# Fitting a nanobody to a bacterial tetratricopeptide repeat protein

Let's begin with a glutamate. It sits on a helix of our target, a bacterial tetratricopeptide repeat protein, where an arginine, an asparagine and a phenylalanine from our nanobody converge on it. Every structure and outcome we discuss is computed, and only experiments could confirm the effects on binding.

Here is the target: DDALNCFYKSLEIDEHFKTYHRVYQILKVQEKQNESFTALQKAFQLNMRNDKVASDYAEMLIALNRYNEANEILLSILERNPTYRYANELIALLNAHNNQQTD

And here is the starting nanobody: QLQLVESGGGLVQPGGSLRLSCEASGFTKRNNLYAWYRQAPGKQRELVAFIDGRSRFNLADSVKGRFTISRDNAKNTVYLQMNSLRPEDTAIYYCAKPNPERGIVKDLYWGKGTPVTVSS

Backbone model:
């Protein structure tokens, strides 16, 4: 709570994607799903090419059954960094879903 | 040799609880993802939950608030705690992990599944 308040005060001065990403991480641990999603979405909007933020955003999209959106983000990550382990793991989840859909 | 062994399935009444376990062997000990899927008769297999090596977990909307996923890395085991079970949760539940036998991890290795029946 004290750390979260410090991050919110920091955001009042300077919006930065890393700060929103830290807010997301704290809110996710607190199981505040809607607020954590909002913070992560803002972090992604501020820096769409940060692989860690992008993979976390894709992760949440998968949990929300927004598979096509997650797939596009994950493929973009893998274009930049083909060996990014977590993006490859998340793609494996989507391939299992997609294989059932195409069959 | 890779192996995923699920256990804990069974017959339970609506409102009841079950705890599924999946013990992995032969996989690397790097922070690897575990997933639970389920497949009801005549339905497509659907993602239920997944958890990464830092214990960041995600639950499908249909089970949020009723199911919990957790892991014990010392035992190479993932758990799915299923509470407030409904007949709609009846399915074969499969444990899955990214398949490390490929150079790029784009496929899952599957367990045999453990059946769960929720019925009066």
């Amino acid at each position: 709570d004290d750390a979260l308040n410090c991050f919110y005060k920091s955001l009042e001065i300077d919006e930065h994607f890393k700060t929103y990403h830290r807010v997301y991480q704290i809110l996710k641990v607190q199981e505040k799903q809607n607020e954590s999603f909002t913070a992560l979405q803002k972090a992604f909007q501020l820096n769409m090419r940060n692989d860690k933020v992008a993979s976390d955003y894709a992760e949440m999209l998968i949990a929300l059954n927004r598979y096509n959106e997650a797939n596009e983000i994950l493929l973009s990550i893998l274009e930049r960094n083909p060996t990014y382990r977590y993006a490859n793991e998340l793609i494996a989840l989507l391939n299992a879903h997609n294989n059932q859909q195409t069959d | 040799q890779l192996q995923l062994v699920e256990s804990g399935g069974g017959l339970v009444q609506p409102g009841g609880s079950l705890r599924l376990s999946c013990e992995a062997s032969g996989f690397t000990k790097r922070n690897n993802l575990y997933a639970w899927y389920r497949q009801a008769p005549g339905k497509q297999r659907e993602l239920v939950a997944f958890i990464d090596g830092r214990s960041r977990f995600n639950l499908a909307d249909s089970v949020k608030g009723r199911f919990t996923i957790s892991r014990d890395n010392a035992k190479n085991t993932v758990y799915l705690q299923m509470n407030s079970l409904r007949p709609e949760d009846t399915a074969i539940y499969y444990c899955a992990k990214p398949n490390p036998e490929r150079g790029i991890v784009k496929d899952l290795y599957w367990g045999k599944g453990t059946p769960v029946t929720v019925s009066s």

Numbering runs sequentially along each chain, without an antibody scheme. Our glutamate is target Glu59, which faces the binder's CDR2 loop. CDR1 and CDR3 lie against the helical stretch around target Glu89, Ala92 and Leu93. We compare each candidate with the reference, the best design so far. Swaps are always in the binder, and I'll identify target residues as such.

## Asn32Tyr/Leu33Trp/Asn58Leu

Asn32Tyr/Leu33Trp/Asn58Leu ranks far lower than the start. In the reference, CDR1's Asn32 grazes target Glu89, Leu33 rests against target Glu89 and Leu93, and CDR2's Asn58 hydrogen-bonds to target Lys28 and Glu59. The candidate has no reliable modelled placement, so crowding in CDR1 and lost hydrogen bonding are only possible explanations.

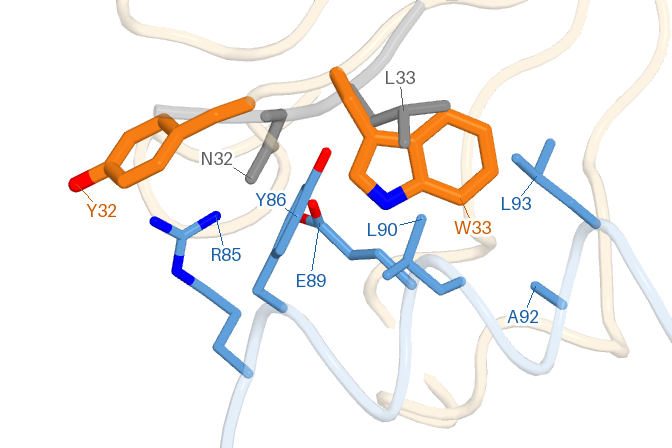
Leu33Trp and Asn32Tyr are overlaid on the reference pose near target Glu89 and Leu93, with old side chains gray, new ones orange and target residues blue. These views use one predicted model apiece and draw its polar contacts as dashes; only those that persist from model to model count as bonds in the text.

## Arg56Gln/Lys106Trp

Arg56Gln/Lys106Trp is predicted to be severely damaging. Arg56, in CDR2, forms salt bridges with target Asp56 and Glu59, while the backbone of CDR3's Lys106 hydrogen-bonds to target Asn95. Glutamine has no charge to offer those acids, which makes it a plausible culprit, but no dependable complex emerges for us to inspect.

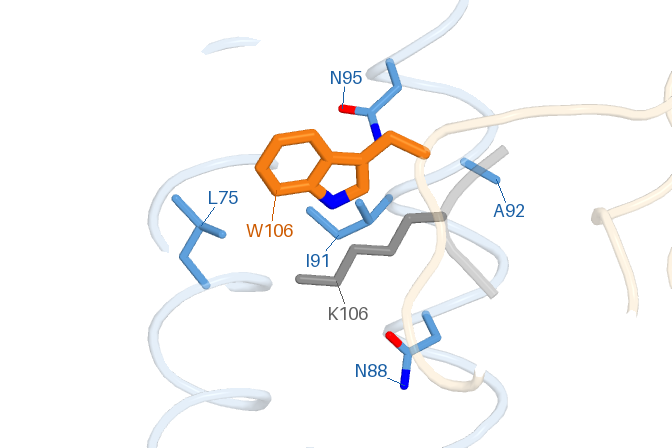
Lys106Trp is overlaid on the reference pose beside target Ile91, Ala92 and Asn95.

## Asp52Asn/Lys106Gly

Now take Asp52Asn/Lys106Gly, which ranks higher and becomes the reference. In CDR2, Asp52 holds a negative charge near target Glu59. Asparagine keeps the shape and drops the charge, hydrogen-bonding to target Glu59 and Tyr86. Gly106 only skims the surface here, while Ile104 gains contact with target Thr83. Relief of repulsion is the likely benefit, although neither swap is tested alone.

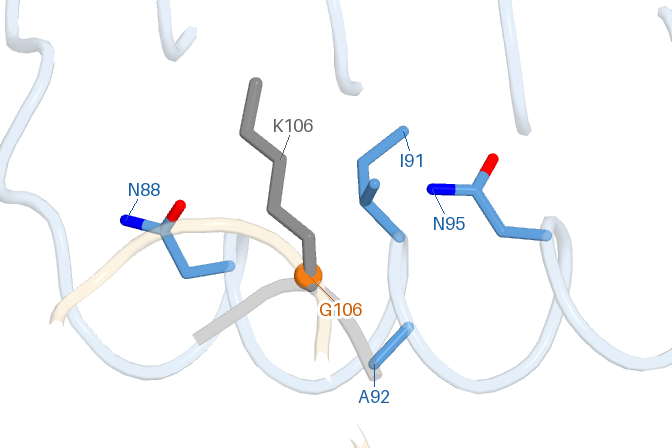
Lys106Gly appears with target Asn88, Ile91, Ala92 and Asn95.

## Leu59Tyr/Asp107Glu

With Leu59Tyr/Asp107Glu, the design ranks lower. Position 59 in CDR2 and position 107 in CDR3 make only glancing contact, before and after. Elsewhere, Asp61 loses a hydrogen bond to target Asn65, while the Gly106 backbone gains one to target Asn95. That exchange doesn't clearly explain the drop.

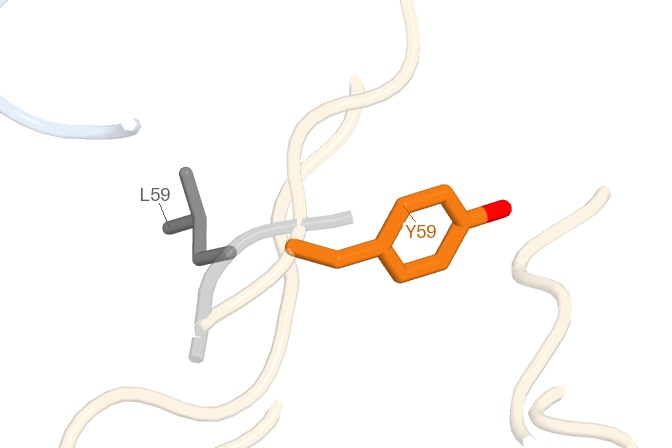
Leu59Tyr is shown with the old binder laid onto the new pose and no target residue close enough to draw.

## Gly53Asp/Arg102Trp

Gly53Asp/Arg102Trp is predicted to be advantageous, and we carry both swaps forward. Neither position, in CDR2 and CDR3 respectively, holds a steady target contact in either design. However, Arg56 now leans against target Lys28 and Glu59, and Asn58 gains a hydrogen bond to that lysine, while framework contacts with target His97 disappear. Any benefit seems indirect.

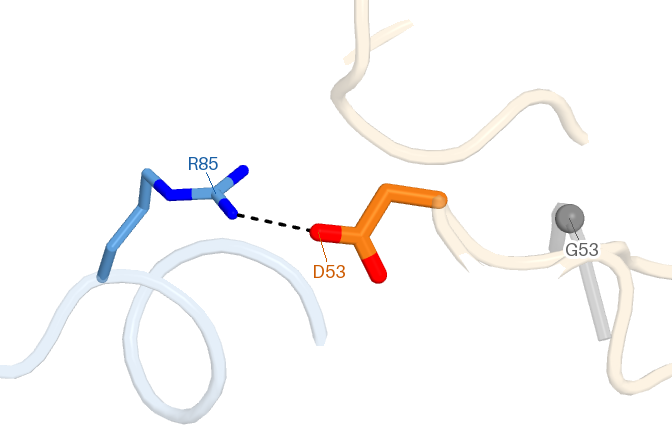
Gly53Asp is drawn with target Arg85.

## Asp53Gln/Gly106Val

Against that new reference, Asp53Gln/Gly106Val ranks far lower. Position 53 still has no steady partner. The Gly106 backbone hydrogen-bonds to target Asn95, and valine loses that link; Arg56 also loses its packing against target Glu59. Since both lysine and glycine can make the backbone bond, perhaps valine's branching close to the main chain disfavors the loop shape required.

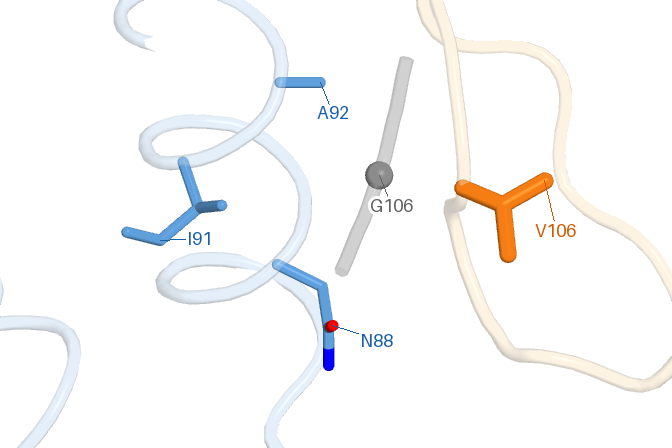
Gly106Val is seen near target Asn88, Ile91 and Ala92.

## Asn52Asp/Leu59Lys/Ile104Val

Asn52Asp/Leu59Lys/Ile104Val is predicted to be damaging. Position 52 gives up its hydrogen bond to target Tyr86 and again puts a negative charge beside target Glu59, and Arg56 loses its salt bridge to target Asp56. Lys59 gains a hydrogen bond to target Tyr67, while position 104 stays disengaged. This supports our suspicion that an acid suits position 52 poorly.

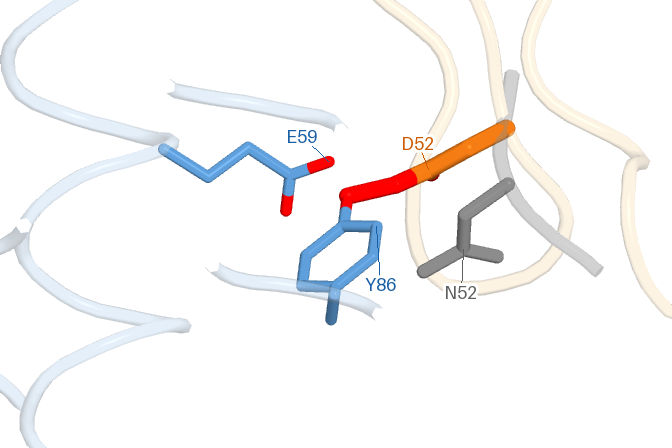
Asn52Asp is shown beside target Glu59 and Tyr86.

## Arg54Gly/Asn58Gln

The CDR2 pair Arg54Gly/Asn58Gln ranks lower. Position 54 has no lasting contact either way. Glutamine at 58 keeps the hydrogen bond to target Glu59 but misses the one to target Lys28. It is the same amide on a longer arm, so reach may matter, though glycine at 54 could also loosen the loop.

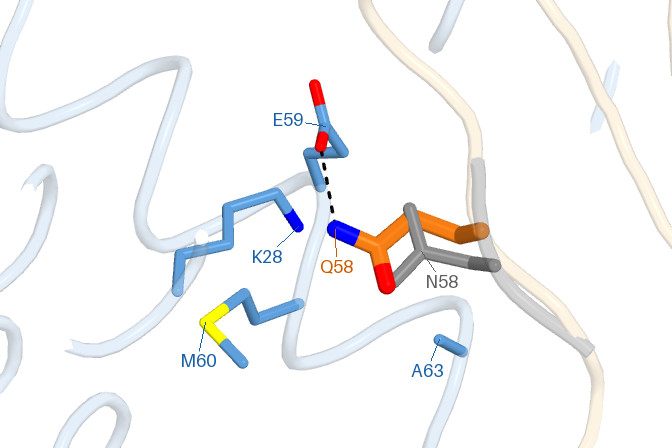
Asn58Gln appears among target Lys28, Glu59, Met60 and Ala63.

## Arg54Asp/Arg56Ser

For Arg54Asp/Arg56Ser, the predicted damage is large. In the reference, Arg54 has no steady partner, but Arg56 hydrogen-bonds to target Tyr24 and pairs with target Asp56 and Glu59. Serine has neither the reach nor the charge for that job, and the added aspartate may be repelled by this acidic patch. That remains inference, because the candidate's placement is uncertain.

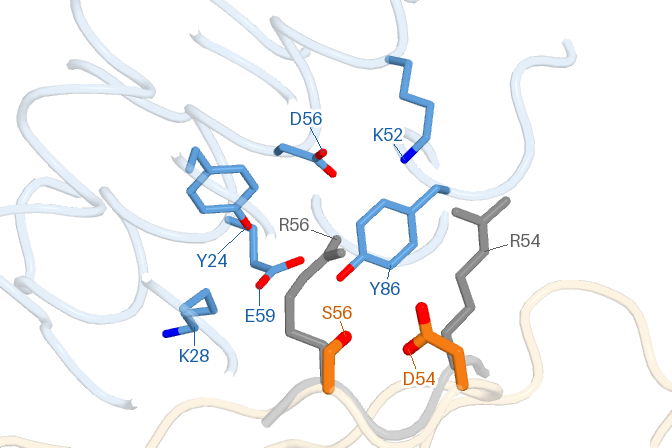
Arg56Ser and Arg54Asp are overlaid on the reference pose near target Tyr24, Lys52, Asp56 and Glu59.

## Leu59Trp/Val105Thr

Leu59Trp/Val105Thr ranks lower than the reference. Tryptophan, for all its size, only brushes target Ala63, as leucine does, and CDR3's position 105 loses its faint contact with target Asn88 and Asn95. The cost may lie elsewhere: Arg56 loses its salt bridge to target Asp56, and Asn58 and Gly106 lose their respective hydrogen bonds to target Lys28 and Asn95.

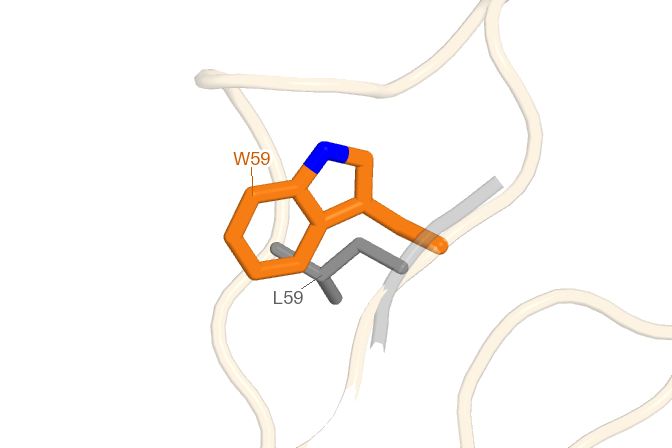
Leu59Trp is shown with the old binder superimposed on the new pose and no target residue within drawing range.

## Pro100Asp/Ile104Tyr/Val105Asn

Within CDR3, Pro100Asp/Ile104Tyr/Val105Asn is predicted to be advantageous, so all three swaps enter the reference. Where Ile104 has no steady contact, tyrosine lies against target Leu75 and its backbone hydrogen-bonds to target Asn95. Asp100 stays free and Asn105 remains marginal. Nearby, Pro98 gains contact with target Ala92, and Trp102 with target Thr83. The aromatic ring may help seat the loop, but credit belongs to the set.

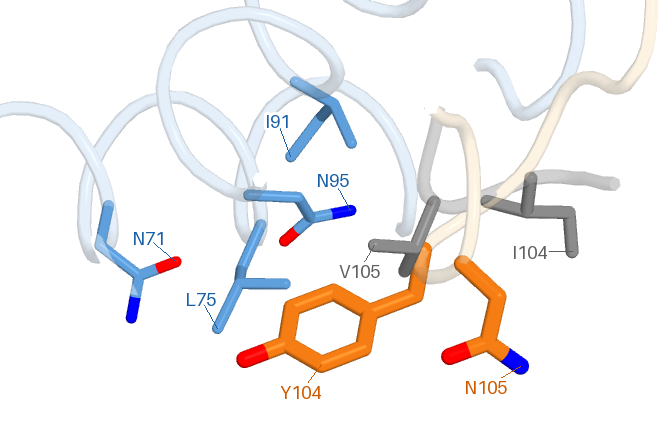
Ile104Tyr and Val105Asn appear near target Leu75, Ile91 and Asn95, with the old binder laid onto the new pose.

## Asn31Asp/Pro98Glu/Asp107Lys

Asn31Asp/Pro98Glu/Asp107Lys ranks much lower. In the reference, Asn31 of CDR1 and Asp107 are peripheral, whereas Pro98 sits against target Glu89 and Ala92. The candidate yields no trustworthy arrangement. We can suspect that new acids at 31 and 98 repel target Glu89, or that CDR3 misses proline's rigidity.

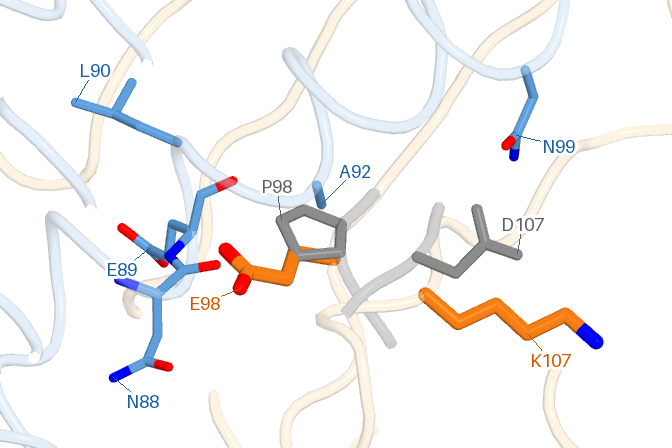
Pro98Glu and Asp107Lys are overlaid on the reference pose near target Glu89, Ala92 and Asn99.

## Asn31Trp/Phe50His/Asp107Leu

Asn31Trp/Phe50His/Asp107Leu is predicted to be strongly damaging. Phe50, in CDR2, covers target Glu59, Ile62, Ala63 and Leu93; histidine lets go of the isoleucine and alanine. Trp31 finds no steady partner, and Leu107 hardly reaches the target. A smaller, more polar ring probably suits this largely hydrophobic patch less well.

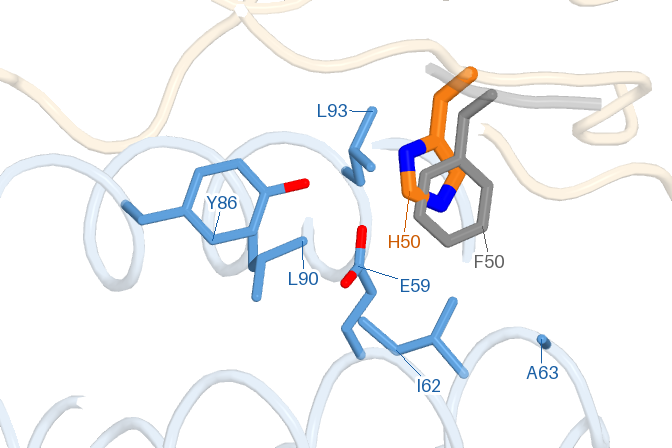
Phe50His is drawn with target Glu59, Ile62, Ala63 and Leu93.

## Arg30Ser/Asn31Tyr

In CDR1, Arg30Ser/Asn31Tyr is predicted to be tolerated, ranking about level, and the reference stays. Position 30 loses its backbone hydrogen bond to target Arg85, while Tyr31 settles against that same arginine, which Asn31 only grazes. The loss and gain may roughly cancel.

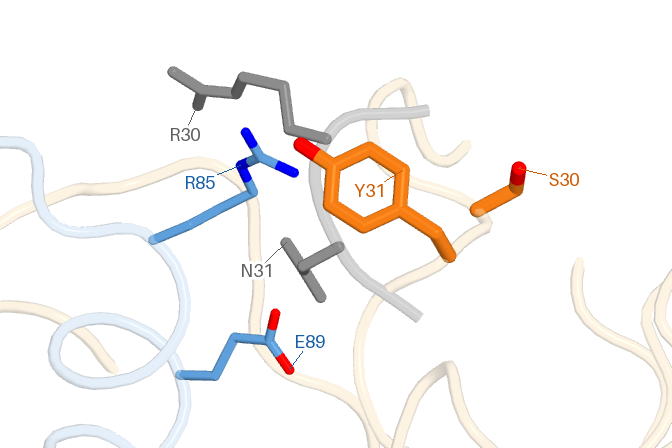
Asn31Tyr and Arg30Ser are shown beside target Arg85 and Glu89.

## Arg30Gln/Phe57Glu

The candidate carrying Arg30Gln/Phe57Glu ranks lower. Gln30 loses the backbone bond to target Arg85. In CDR2, Phe57 rests on target Glu31 and its backbone hydrogen-bonds to target Lys28; glutamate keeps neither interaction. Placing an acid near target Glu31 may be unfavorable, though we can't separate the swaps.

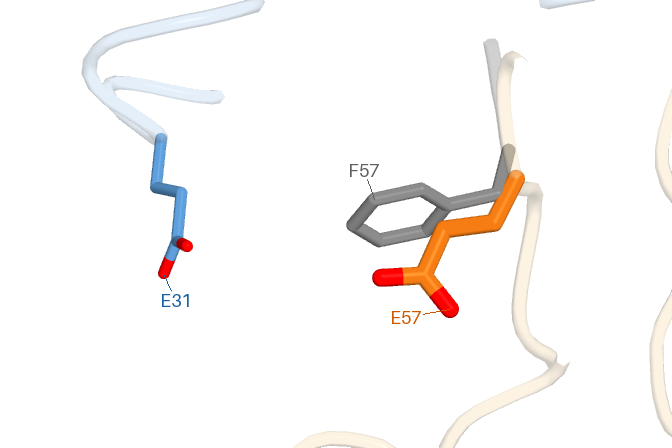
Phe57Glu appears with target Glu31.

## Leu33Phe/Asn58Val

Leu33Phe/Asn58Val ranks far below the reference. Leu33 contacts target Glu89 and Leu93, and Asn58 links target Lys28 and Glu59. Neither replacement holds a steady contact, and the nanobody is modelled in a different pose. As in our first candidate, extra bulk at 33 comes with a nonpolar residue at 58, and either could be responsible.

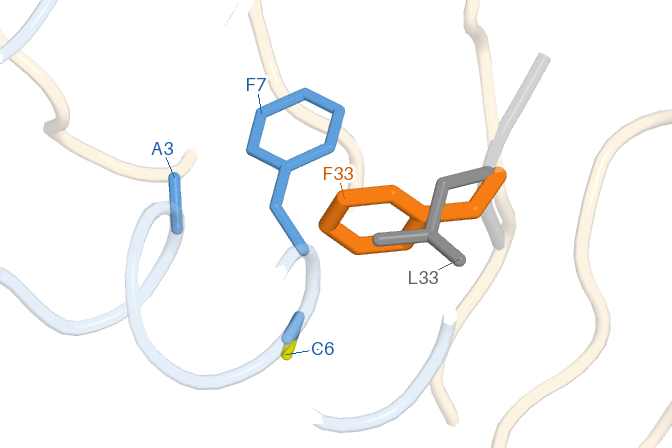
Leu33Phe is shown with target Ala3, Cys6 and Phe7, the old binder laid onto the new pose.

## Asn58Glu/Asp107Gly/Leu108Val

Asn58Glu/Asp107Gly/Leu108Val is predicted to be highly damaging. Glu58 trades asparagine's hydrogen bonds for a salt bridge with target Lys28, but brings its charge close to target Glu59. In CDR3, Gly107 stays marginal, and the shorter Val108 loses leucine's contact with target Leu93. Repulsion and thinner packing plausibly outweigh the new salt bridge.

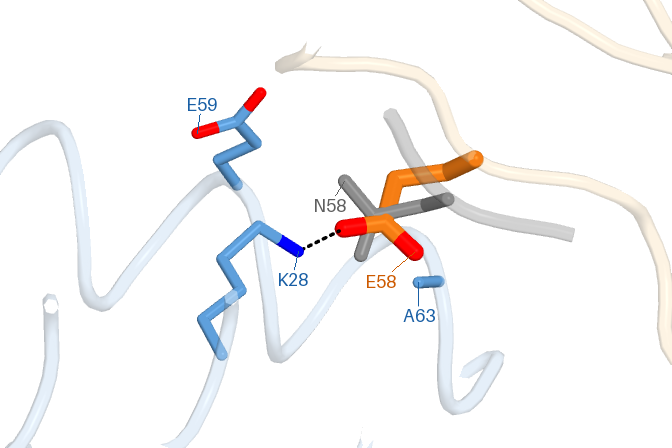
Asn58Glu is seen with target Lys28, Glu59 and Ala63.

## Asp52Asn/Gly53Asp/Pro100Asp/Arg102Trp/Ile104Tyr/Val105Asn/Lys106Gly

Together, these retained swaps give our best design, which ranks far higher than the start and has a confidently predicted interface.

Its sequence is: QLQLVESGGGLVQPGGSLRLSCEASGFTKRNNLYAWYRQAPGKQRELVAFINDRSRFNLADSVKGRFTISRDNAKNTVYLQMNSLRPEDTAIYYCAKPNDEWGYNGDLYWGKGTPVTVSS

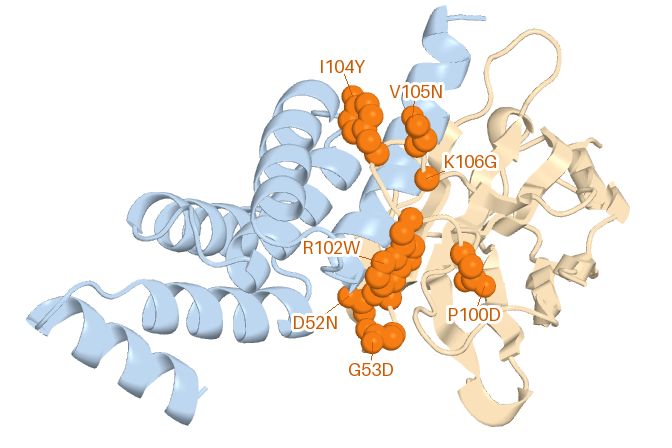
The whole final complex shows the target in pale blue and the binder in pale orange, with side chains that differ from the start as orange spheres.

So what does this target want? Our swaps always come in groups, so the preferences at single positions are inferences. Around target Glu59, the predictions favor a long, positive arginine at binder position 56, neutral asparagines at 52 and 58, and phenylalanines at 50 and 57. Against target Glu89, Ala92 and Leu93, they favor compact nonpolar packing from Leu33, Pro98 and Leu108.

In CDR3, the favored design places Trp102 against target Thr83, Arg85 and Asn88, and Tyr104 against target Leu75, with Gly106 offering its backbone to target Asn95. Positions 30 and 31 appear to allow some variation.

The predictions discourage large rings at 33, histidine at 50, nonpolar or longer residues at 58, and valine at 106 or 108. Above all, they favor keeping the positive charge at 56 and keeping acids out of positions 52, 57, 58 and 98, where the binder faces the target's own glutamates.